Target, the transcriptional regulator MraZ from Alphaproteobacteria: MFLSTSHNKIDKKGRVSVPATYRNQLEIEGGSLILFQSLQFKCLEGTTVKRMKQYIDAIDDLDAMSNEASILRMMMADSFELKYDSEGRVVVPDKLLSFAKIKNTAVFMGIGRSFLIWSDVEYKNQYDKTQKILSKSGPPKLILKAKRSQVDD

Starting design, a 78-residue minibinder: GPEEERRARLRILMSAKKAQGQDILDEVEDEDDYRQVLEAYNQYLRLMEGTDDVEEMQSLLFAFLLRAQEILQERQQQ

Predicted structure:
């Protein structure tokens, strides 16, 4: 399972370290990762080859005429299989960097069987929008990071 | 058109919320963590059903993902 959020520097060539805990999960499944444009947010999604095959199988089970199936197939057609180097870094293709507006920081966010990669600006924008919506909902849930866990991790 | 694309995005976001909740819940072995993640999932699903605004749905999904991450990381912090 991919968990944790980390902020990693990315260079002008698009080279970025994949978090070590994510690489541990990727190694279980052959050491490659697949990146594509997120279906949910203005960011990238990364997953395993096995999970991508499960995605493809699930799309084949959808109504082939549905708009959902068509959108999912088109977004997956622009996916990239990447291998990280001996230092655990990948080079993110320019097309993906441009879509996600990633410049000098990549925010890795684990979401279970996949992870997201954000620009710092888009991550902050989404975080701030979320805070605003939740303040309208009233109290009580620790919906947002209430602690500075990146410091303690 | 733009309206059809908007509706398709809304359906994808709702399906993603349901899929993310199921994927996470299927992997949780600790009973207390399972109940907390399930409660969060149901709470945010109800809120998402109360809106058809794409930005609000995105924020509710994001809030769920942060909450699930927080619950599960507390165990892994050890």
């Amino acid at each position: 399972m991919f968990l944790s959020t980390s902020h990693n520097k990315i260079d002008k060539k698009g080279r970025v370290s994949v978090p070590a805990t994510y690489r541990n999960q990727l190694e279980i499944e052959g050491g490659s990762l697949i990146l594509f444009q997120s279906l949910q947010f203005k960011c990238l999604e990364g997953t395993t080859v096995k999970r991508m095959k499960q995605y493809i199988d699930a799309i084949d089970d959808l109504d082939a005429m549905s708009n959902e199936a068509s959108i999912l197939r088109m977004m997956m057609a622009d996916s990239f299989e990447l291998k990280y180097d001996s230092e655990g870094r990948v080079v993110v293709p320019d097309k993906l960097l441009s879509f996600a507006k990633i410049k000098n920081t990549a925010v890795f966010m684990g979401i279970g069987r996949s992870f997201l990669i954000w620009s710092d600006v888009e991550y902050k924008n989404q975080y701030d929008k979320t805070q605003k919506i939740l303040s309208k909902s009233g109290p009580p849930k620790l919906i947002l990071k209430a602690k500075r866990s990146q410091v303690d991790d | 058109g733009p309206e059809e694309e908007r509706r398709a995005r809304l359906r994808i976001l709702m399906s993603a919320k349901k899929a993310q909740g199921q994927d996470i819940l299927d992997e949780v072995e600790d009973e207390d963590d399972y109940r907390q993640v399930l409660e969060a999932y149901n709470q945010y699903l109800r809120l998402m059903e109360g809106t058809d605004d794409v930005e609000e749905m995105q924020s509710l999904l994001f809030a769920f993902l942060l909450r699930a991450q927080e619950i599960l990381q507390e165990r892994q912090q050890q």

The binder's first helix lay along the target's Leu39, Gln40 and Glu68, with acidic residues facing Arg51 and Arg113. Its second helix made little contact. Its third ran from the target's Phe41, Met109, Trp118 and the helix bearing Tyr123 to Leu134 across to the target's N-terminus. All structures and outcomes here were computed predictions, and none was measured in an assay.

## Variant 1

The binder's Ala19, in helix 1, had no stable target contact. The mutation Ala19 to Thr was superior by the score and became the baseline. The threonine only grazed the target's Arg51, too little to explain the gain.

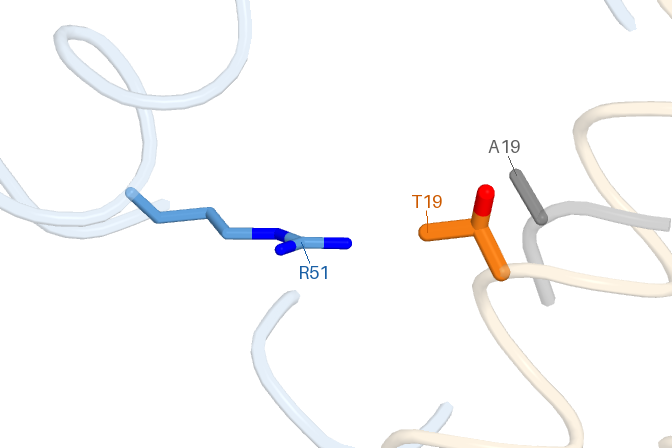
Ala19 to Thr beside the target's Arg51, with the old side chain gray, the new one orange and target residues blue. The close-ups each come from a single predicted structure, whose polar contacts are dashed; the text goes by what most predictions agree on, which may be fewer bonds.

## Variant 2

Gln22 to Gly changed another helix 1 residue without a lasting contact. The score rated it inferior, and it was dropped. Glycine made no contact either, and the binder's Ala8 lost its packing on the target's Glu68. Glycine's flexibility may have weakened the helix.

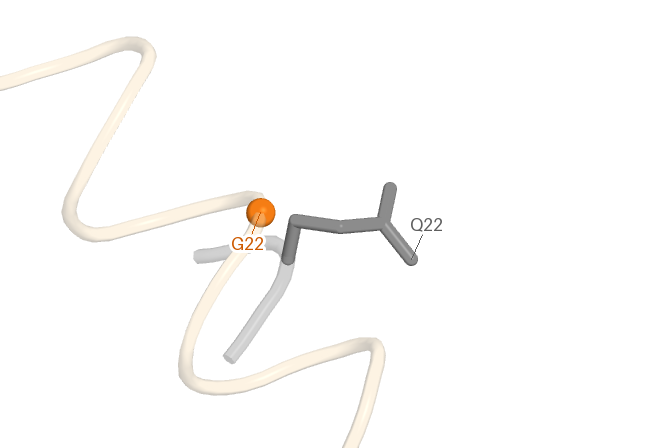
Gln22 to Gly, with no target residue near enough to draw.

## Variant 3

Glu39 to Val in helix 2 came with Glu55 to Phe and Glu70 to Asp in helix 3. Only Glu55 had held a steady contact, a salt bridge to the target's Lys129. This variant was inferior by the score and was discarded. Val39 and Phe55 found no partners, and Asp70 just brushed the target's Leu144. Losing the salt bridge was a plausible cause.

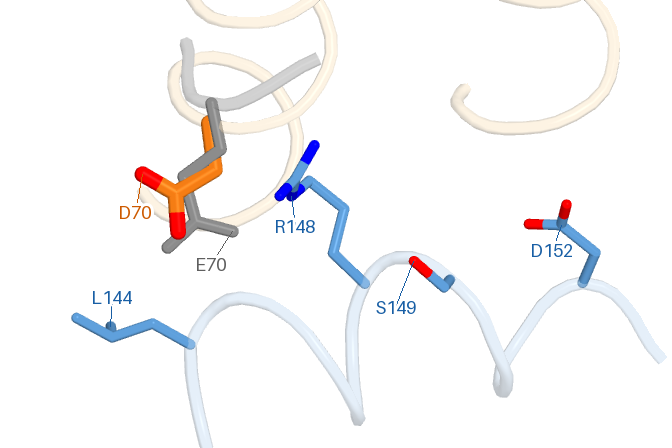
Glu70 to Asp near the target's Leu144, Arg148, Ser149 and Asp152.

## Variant 4

Helix 3 received Ser59 to Ala, Leu65 to His and Gln73 to Tyr. On the target, Ser59 had hydrogen-bonded to Gln126 and packed on Thr130 and Ile133, Leu65 had met Phe41 and Ile111, and Gln73 had skimmed Leu3 to Thr5. Superior by the score, the trio became the baseline.

Ala59 kept its packing without the hydrogen bond, His65 retained the target's Ile111, and Tyr73 settled on its Ser4. The binder's Ile24 also reached the target's Gly112. Alanine may have suited both the helix and its largely nonpolar contact, though no mutation could be credited alone.

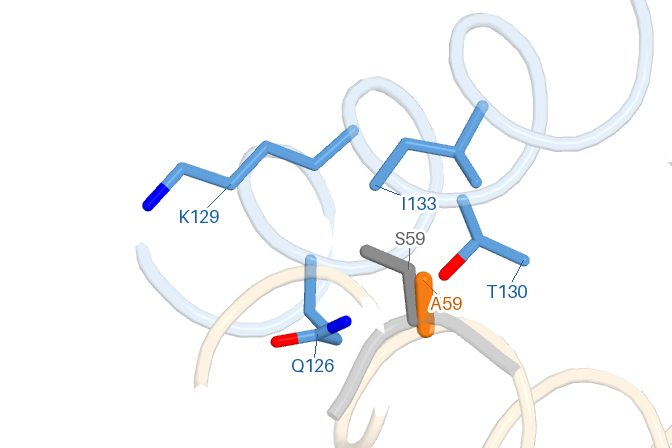
Ser59 to Ala among the target's Gln126, Lys129, Thr130 and Ile133.

## Variant 5

Ile12 to Val, Leu61 to Ala and Phe62 to Leu shrank three hydrophobic side chains. Ile12 had touched the target's Leu39, Glu68 and Ile71, and Leu61 its Gln40 and Phe41. Phe62 had nestled among the target's Phe41, Met109, Trp118, Tyr123, Gln126, Tyr127 and Thr130. The result was inferior by the score and was not kept.

Val12 met the target's Glu68 and Leu72, Ala61 barely reached its former partners, and Leu62 kept only the target's Phe41, Met109 and Gln126. The smaller residues probably left the aromatic pocket and its rim underfilled.

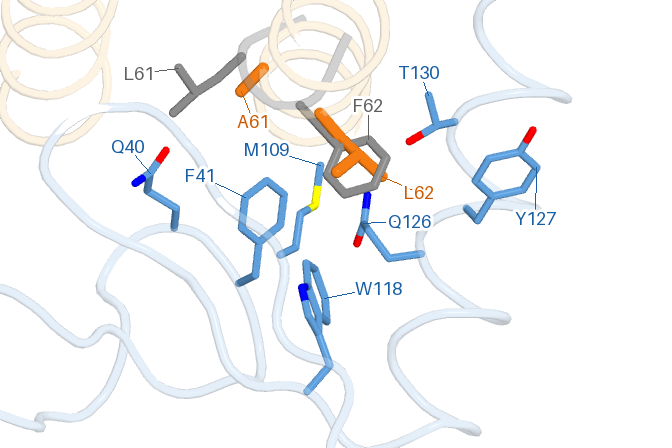
Phe62 to Leu and Leu61 to Ala by the target's Gln40, Phe41, Met109, Trp118 and Tyr127.

## Variant 6

Ala8 to Glu, Gln58 to Leu and Ala63 to Asn were combined. Ala8 had rested on the target's Asn67 and Glu68, and Ala63 on its Leu134. Gln58 had hydrogen-bonded to the target's Gln40 backbone and packed on Phe41. The baseline stayed, as the variant scored as inferior.

The binder shifted, Glu8 lost contact, and Arg11 lost its salt bridge to the target's Glu68. Leu58 and Asn63 still packed, but leucine could not make the hydrogen bond. That loss, or repulsion between Glu8 and the target's Glu68, may have been responsible.

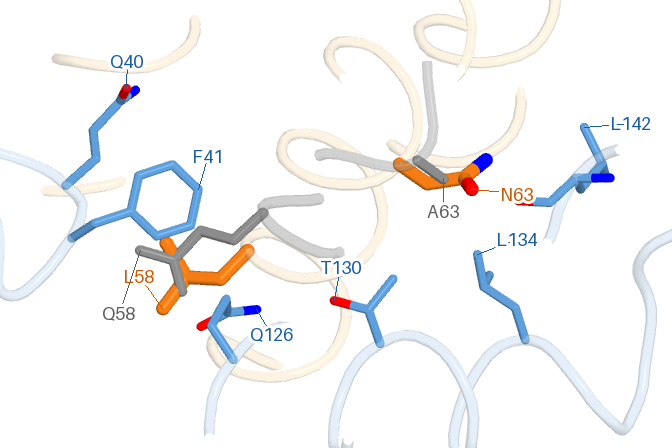
Gln58 to Leu and Ala63 to Asn with the target's Gln40, Phe41, Thr130 and Leu134.

## Variant 7

The mutations were Arg9 to Lys and Glu27 to Asp in helix 1, and Tyr73 to Leu in helix 3. On the target, Arg9 had grazed Leu39, Glu27 had packed on Met1 and paired with Arg113, and Tyr73 had lain on Ser4. The score judged this set superior, making it the baseline.

Lys9 hydrogen-bonded to the target's Leu39 backbone, Asp27 preserved both contacts, and Leu73 covered the target's Leu3 as well as Ser4. The new bond and the leucine pairing could each have helped.

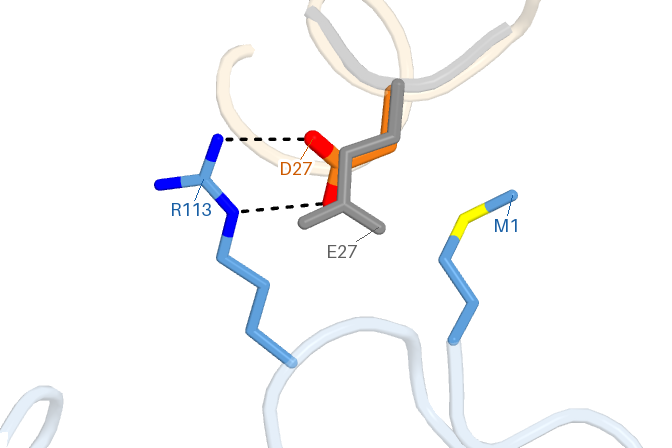
Glu27 to Asp beside the target's Met1 and Arg113.

## Variant 8

Lys18 to Gln, Gln43 to Glu and Gln69 to Asn touched one helix each. Lys18 had no steady partner, and Gln43 had packed on the target's Pro139. Gln69 had met the target's Ser4 and hydrogen-bonded to its Thr5 and Gly110 backbone. The variant was about level by the score and was not adopted. Gln18 stayed free, Glu43 moved to the target's Pro140, and Asn69 bonded to the target's Ser4 and Gly110 backbones, apparently an even trade.

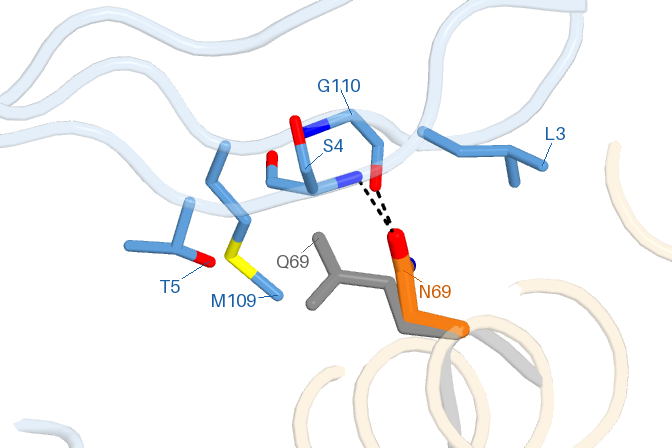
Gln69 to Asn near the target's Leu3, Ser4, Thr5 and Gly110.

## Variant 9

Ala16 to Met, Gln58 to Tyr and Glu74 to Trp added bulk. Ala16 had packed on the target's Gln40, Gln58 had bonded to that residue's backbone, and Glu74 had brushed the target's Lys145. Far inferior by the score, the variant was set aside.

Met16 reached the target's Tyr55 instead, Tyr58 packed without the hydrogen bond, and Trp74 had no stable contact. The binder's Gln20 also lost its hydrogen bond to the target's Gln40, suggesting that larger residues disturbed the fit there.

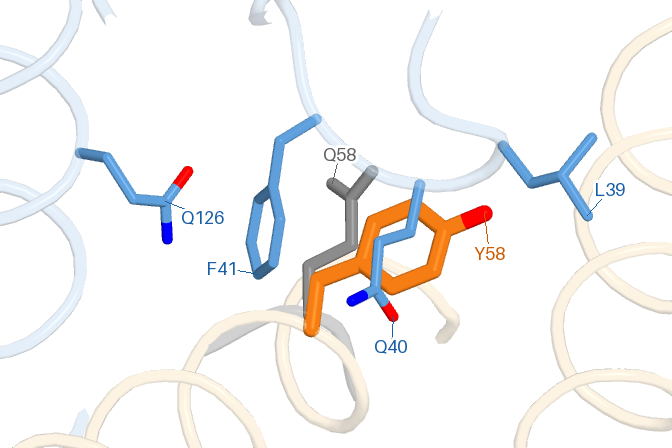
Gln58 to Tyr by the target's Leu39, Gln40, Phe41 and Gln126.

## Variant 10

Leu60 to Tyr altered a helix 3 residue that had scarcely reached the target's Leu134. The score was essentially unchanged, as was the baseline. Tyrosine packed on the target's Ile133 and Leu134 and hydrogen-bonded to Ser137, so added contact at this edge brought no clear predicted benefit.

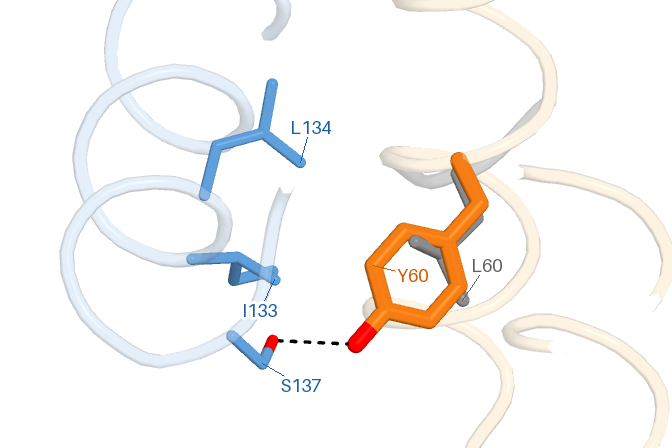
Leu60 to Tyr with the target's Ile133, Leu134 and Ser137.

## Variant 11

Val28 to Tyr, in a loop, joined Tyr44 to Met and Ala59 to Ser. On the target, Val28 had grazed Met1, Tyr44 had packed on Pro139 and Leu142, and Ala59 on Thr130 and Ile133. The outcome was far inferior by the score, and none was retained.

Tyr28 packed on the target's Met1 and Ser59 added a hydrogen bond to its Thr130, but Met44 hardly touched its Leu142. The binder shifted, breaking Arg11's salt bridge to the target's Glu68. Losing the ring at position 44 may have contributed.

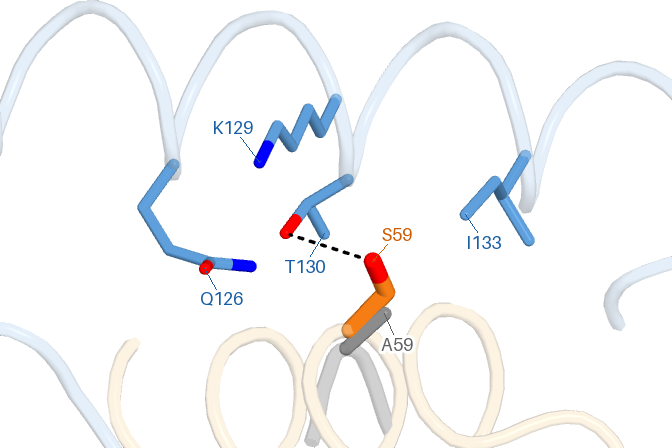
Ala59 to Ser among the target's Gln126, Lys129, Thr130 and Ile133.

## Variant 12

Asp23 to Trp was paired with Gln58 to Leu and Arg67 to Ala. Asp23 had formed salt bridges with the target's Arg51 and Arg113, Gln58 had bonded to its Gln40 backbone, and Arg67 had packed on its Leu142. The score placed the variant far below the baseline, which stood.

Trp23 packed on the target's Gln54 and Arg113, Ala67 lost contact, and both Leu58 and Gln20 lacked hydrogen bonds to the target's Gln40. Packing probably could not replace these polar links, especially an acid bridging two arginines.

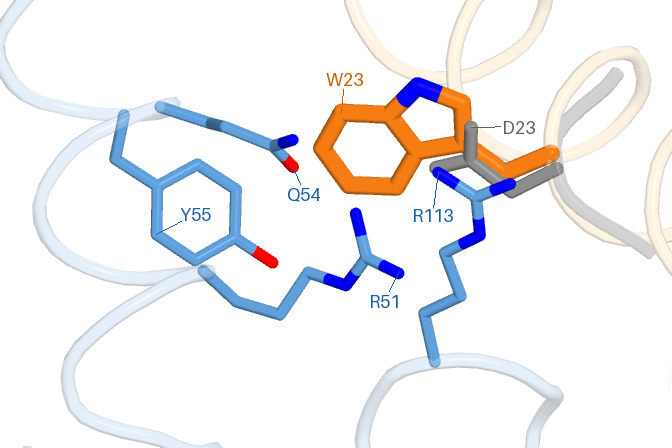
Asp23 to Trp near the target's Arg51, Gln54, Tyr55 and Arg113.

## Variant 13

Gln69 to Asn was tried alone, shortening the amide that had bonded to the target's Thr5 and Gly110. It scored on a par with the baseline and was not carried forward. Asparagine again bonded to the target's Ser4 and Gly110 backbones and packed on Leu3, so either amide seemed to serve.

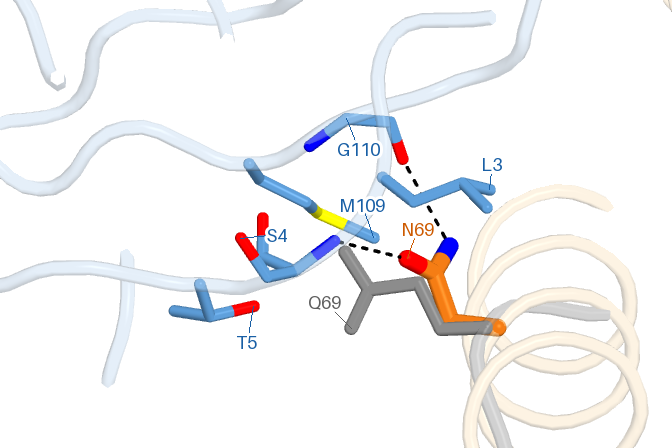
Gln69 to Asn with the target's Leu3, Ser4, Thr5 and Gly110.

## Variant 14

His65 to Arg replaced a residue packed on the target's Ile111. It proved inferior by the score, and histidine stayed. Arginine kept that contact, but the binder's Arg11, Gln20 and Ile24 lost contacts with the target's Glu68, Gln40 and Gly112, respectively. A long, charged side chain in this hydrophobic spot may have unsettled helix 1.

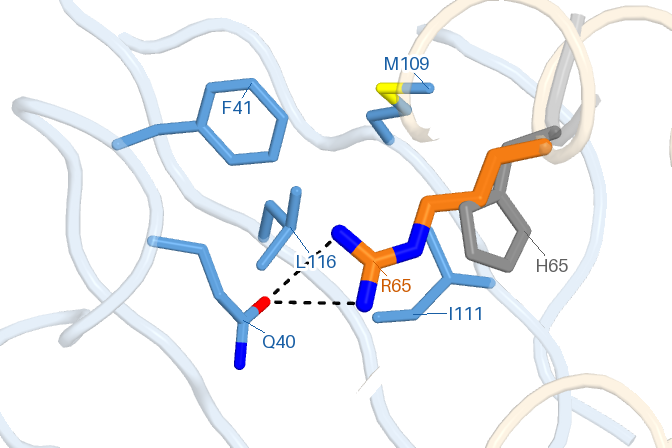
His65 to Arg among the target's Gln40, Phe41, Met109, Ile111 and Leu116.

## Variant 15

Glu39 to Gln, Phe62 to Arg and Leu73 to Tyr came together. Glu39 had no steady contact, Phe62 had filled the target's aromatic pocket, and Leu73 had covered its Leu3 and Ser4. The variant was far inferior by the score and was abandoned. No reliable binding arrangement was predicted. Since an earlier baseline had tolerated Tyr73, a charge in the pocket was the likeliest cause.

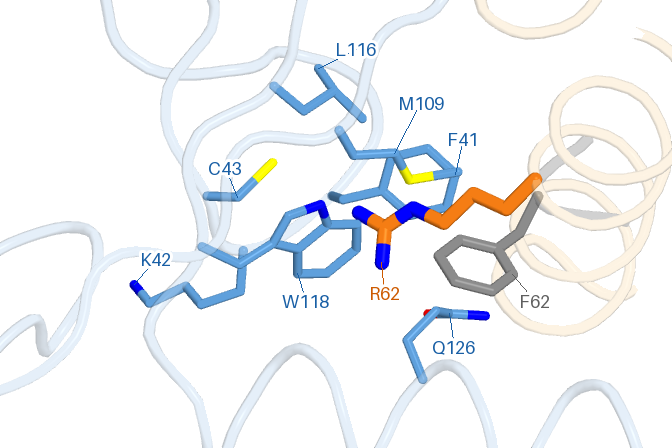
Phe62 to Arg, overlaid on the baseline's pose, with the target's Phe41, Met109, Trp118 and Gln126.

## Variant 16

Asp26 to Glu lengthened a helix 1 acid that had only skimmed the target's Arg113. The score showed no real difference, and the baseline was kept. Glu26 formed a salt bridge with that arginine, perhaps redundant given the binder's Asp23 and Asp27.

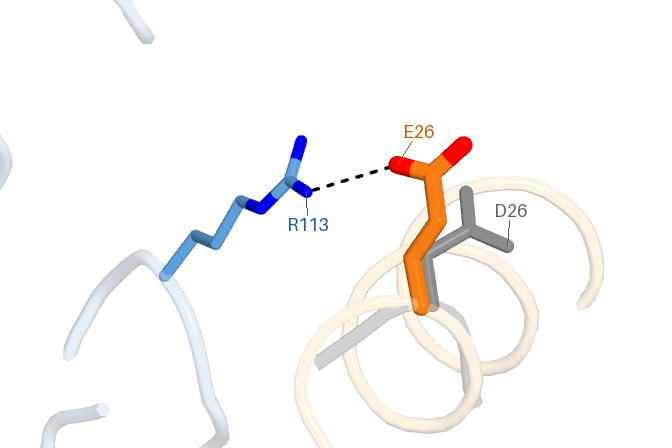
Asp26 to Glu beside the target's Arg113.

## Variant 17

This variant carried Ala16 to Leu, Leu47 to Arg and Gln58 to Phe. Ala16 and Gln58 had both engaged the target's Gln40, while Leu47, in helix 2, had packed on its Pro139. By the score it was far inferior, and it was not taken up.

Leu16 met the target's Tyr55, and Arg47 bonded to its Ser137 backbone. Phe58 packed on the target's Gln40 and Phe41, but neither it nor Gln20 hydrogen-bonded to Gln40. As in variant 9, crowding there was a plausible explanation.

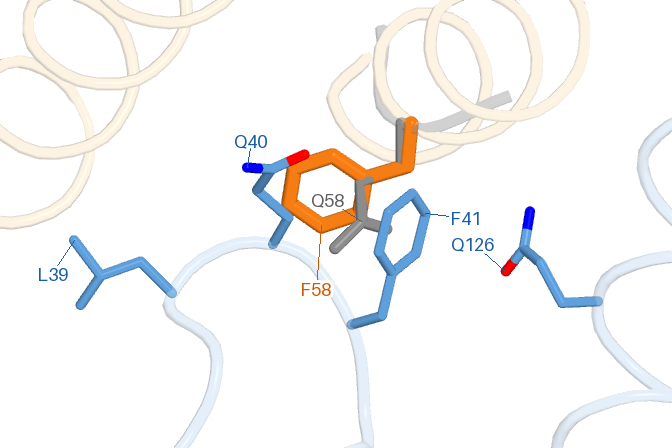
Gln58 to Phe by the target's Leu39, Gln40, Phe41 and Gln126.

## The final design

The best design overall was variant 7: GPEEERRAKLRILMSAKKTQGQDILDDVEDEDDYRQVLEAYNQYLRLMEGTDDVEEMQALLFAFHLRAQEILLERQQQ

It differed from the start by Arg9 to Lys, Ala19 to Thr, Glu27 to Asp, Ser59 to Ala, Leu65 to His and Gln73 to Leu. It was far superior to the start by the score, with a confidently predicted interface.

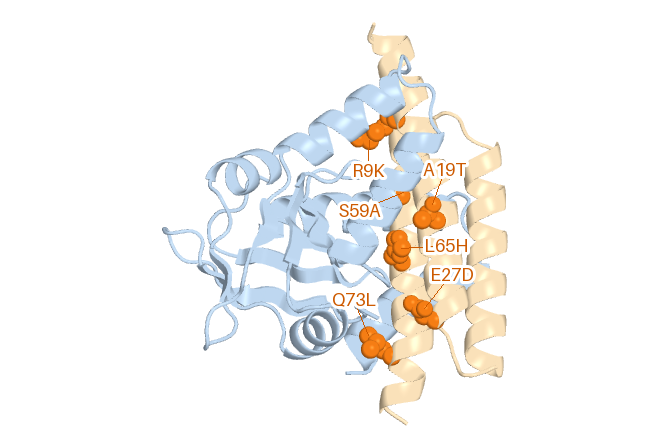
The final complex, with the target pale blue, the binder pale orange and side chains differing from the start as orange spheres.

## What the predictions favored

The predictions favored an aromatic ring at binder position 62, in the target's pocket around Phe41, Met109 and Trp118, supported by Leu61 and Leu66. Around the target's Gln40 they favored a small residue at 16 and hydrogen-bonding glutamines at 20 and 58. Every variant replacing Gln58 was inferior, although each carried other mutations.

The preferred binder offered acids at 23 and 27 to the target's arginines, Glu55 to its Lys129 and Arg11 to its Glu68. Lys9 and an amide at 69 bonded to target backbone, while Ile12, Tyr44, Ala59, His65 and Leu73 supplied packing.

The predictions argued against a positive charge at binder positions 62 or 65, glycine at 22, smaller residues in the hydrophobic centre, and trading salt bridges or backbone hydrogen bonds for bulk. Extra contacts from positions 26 and 60 made little predicted difference.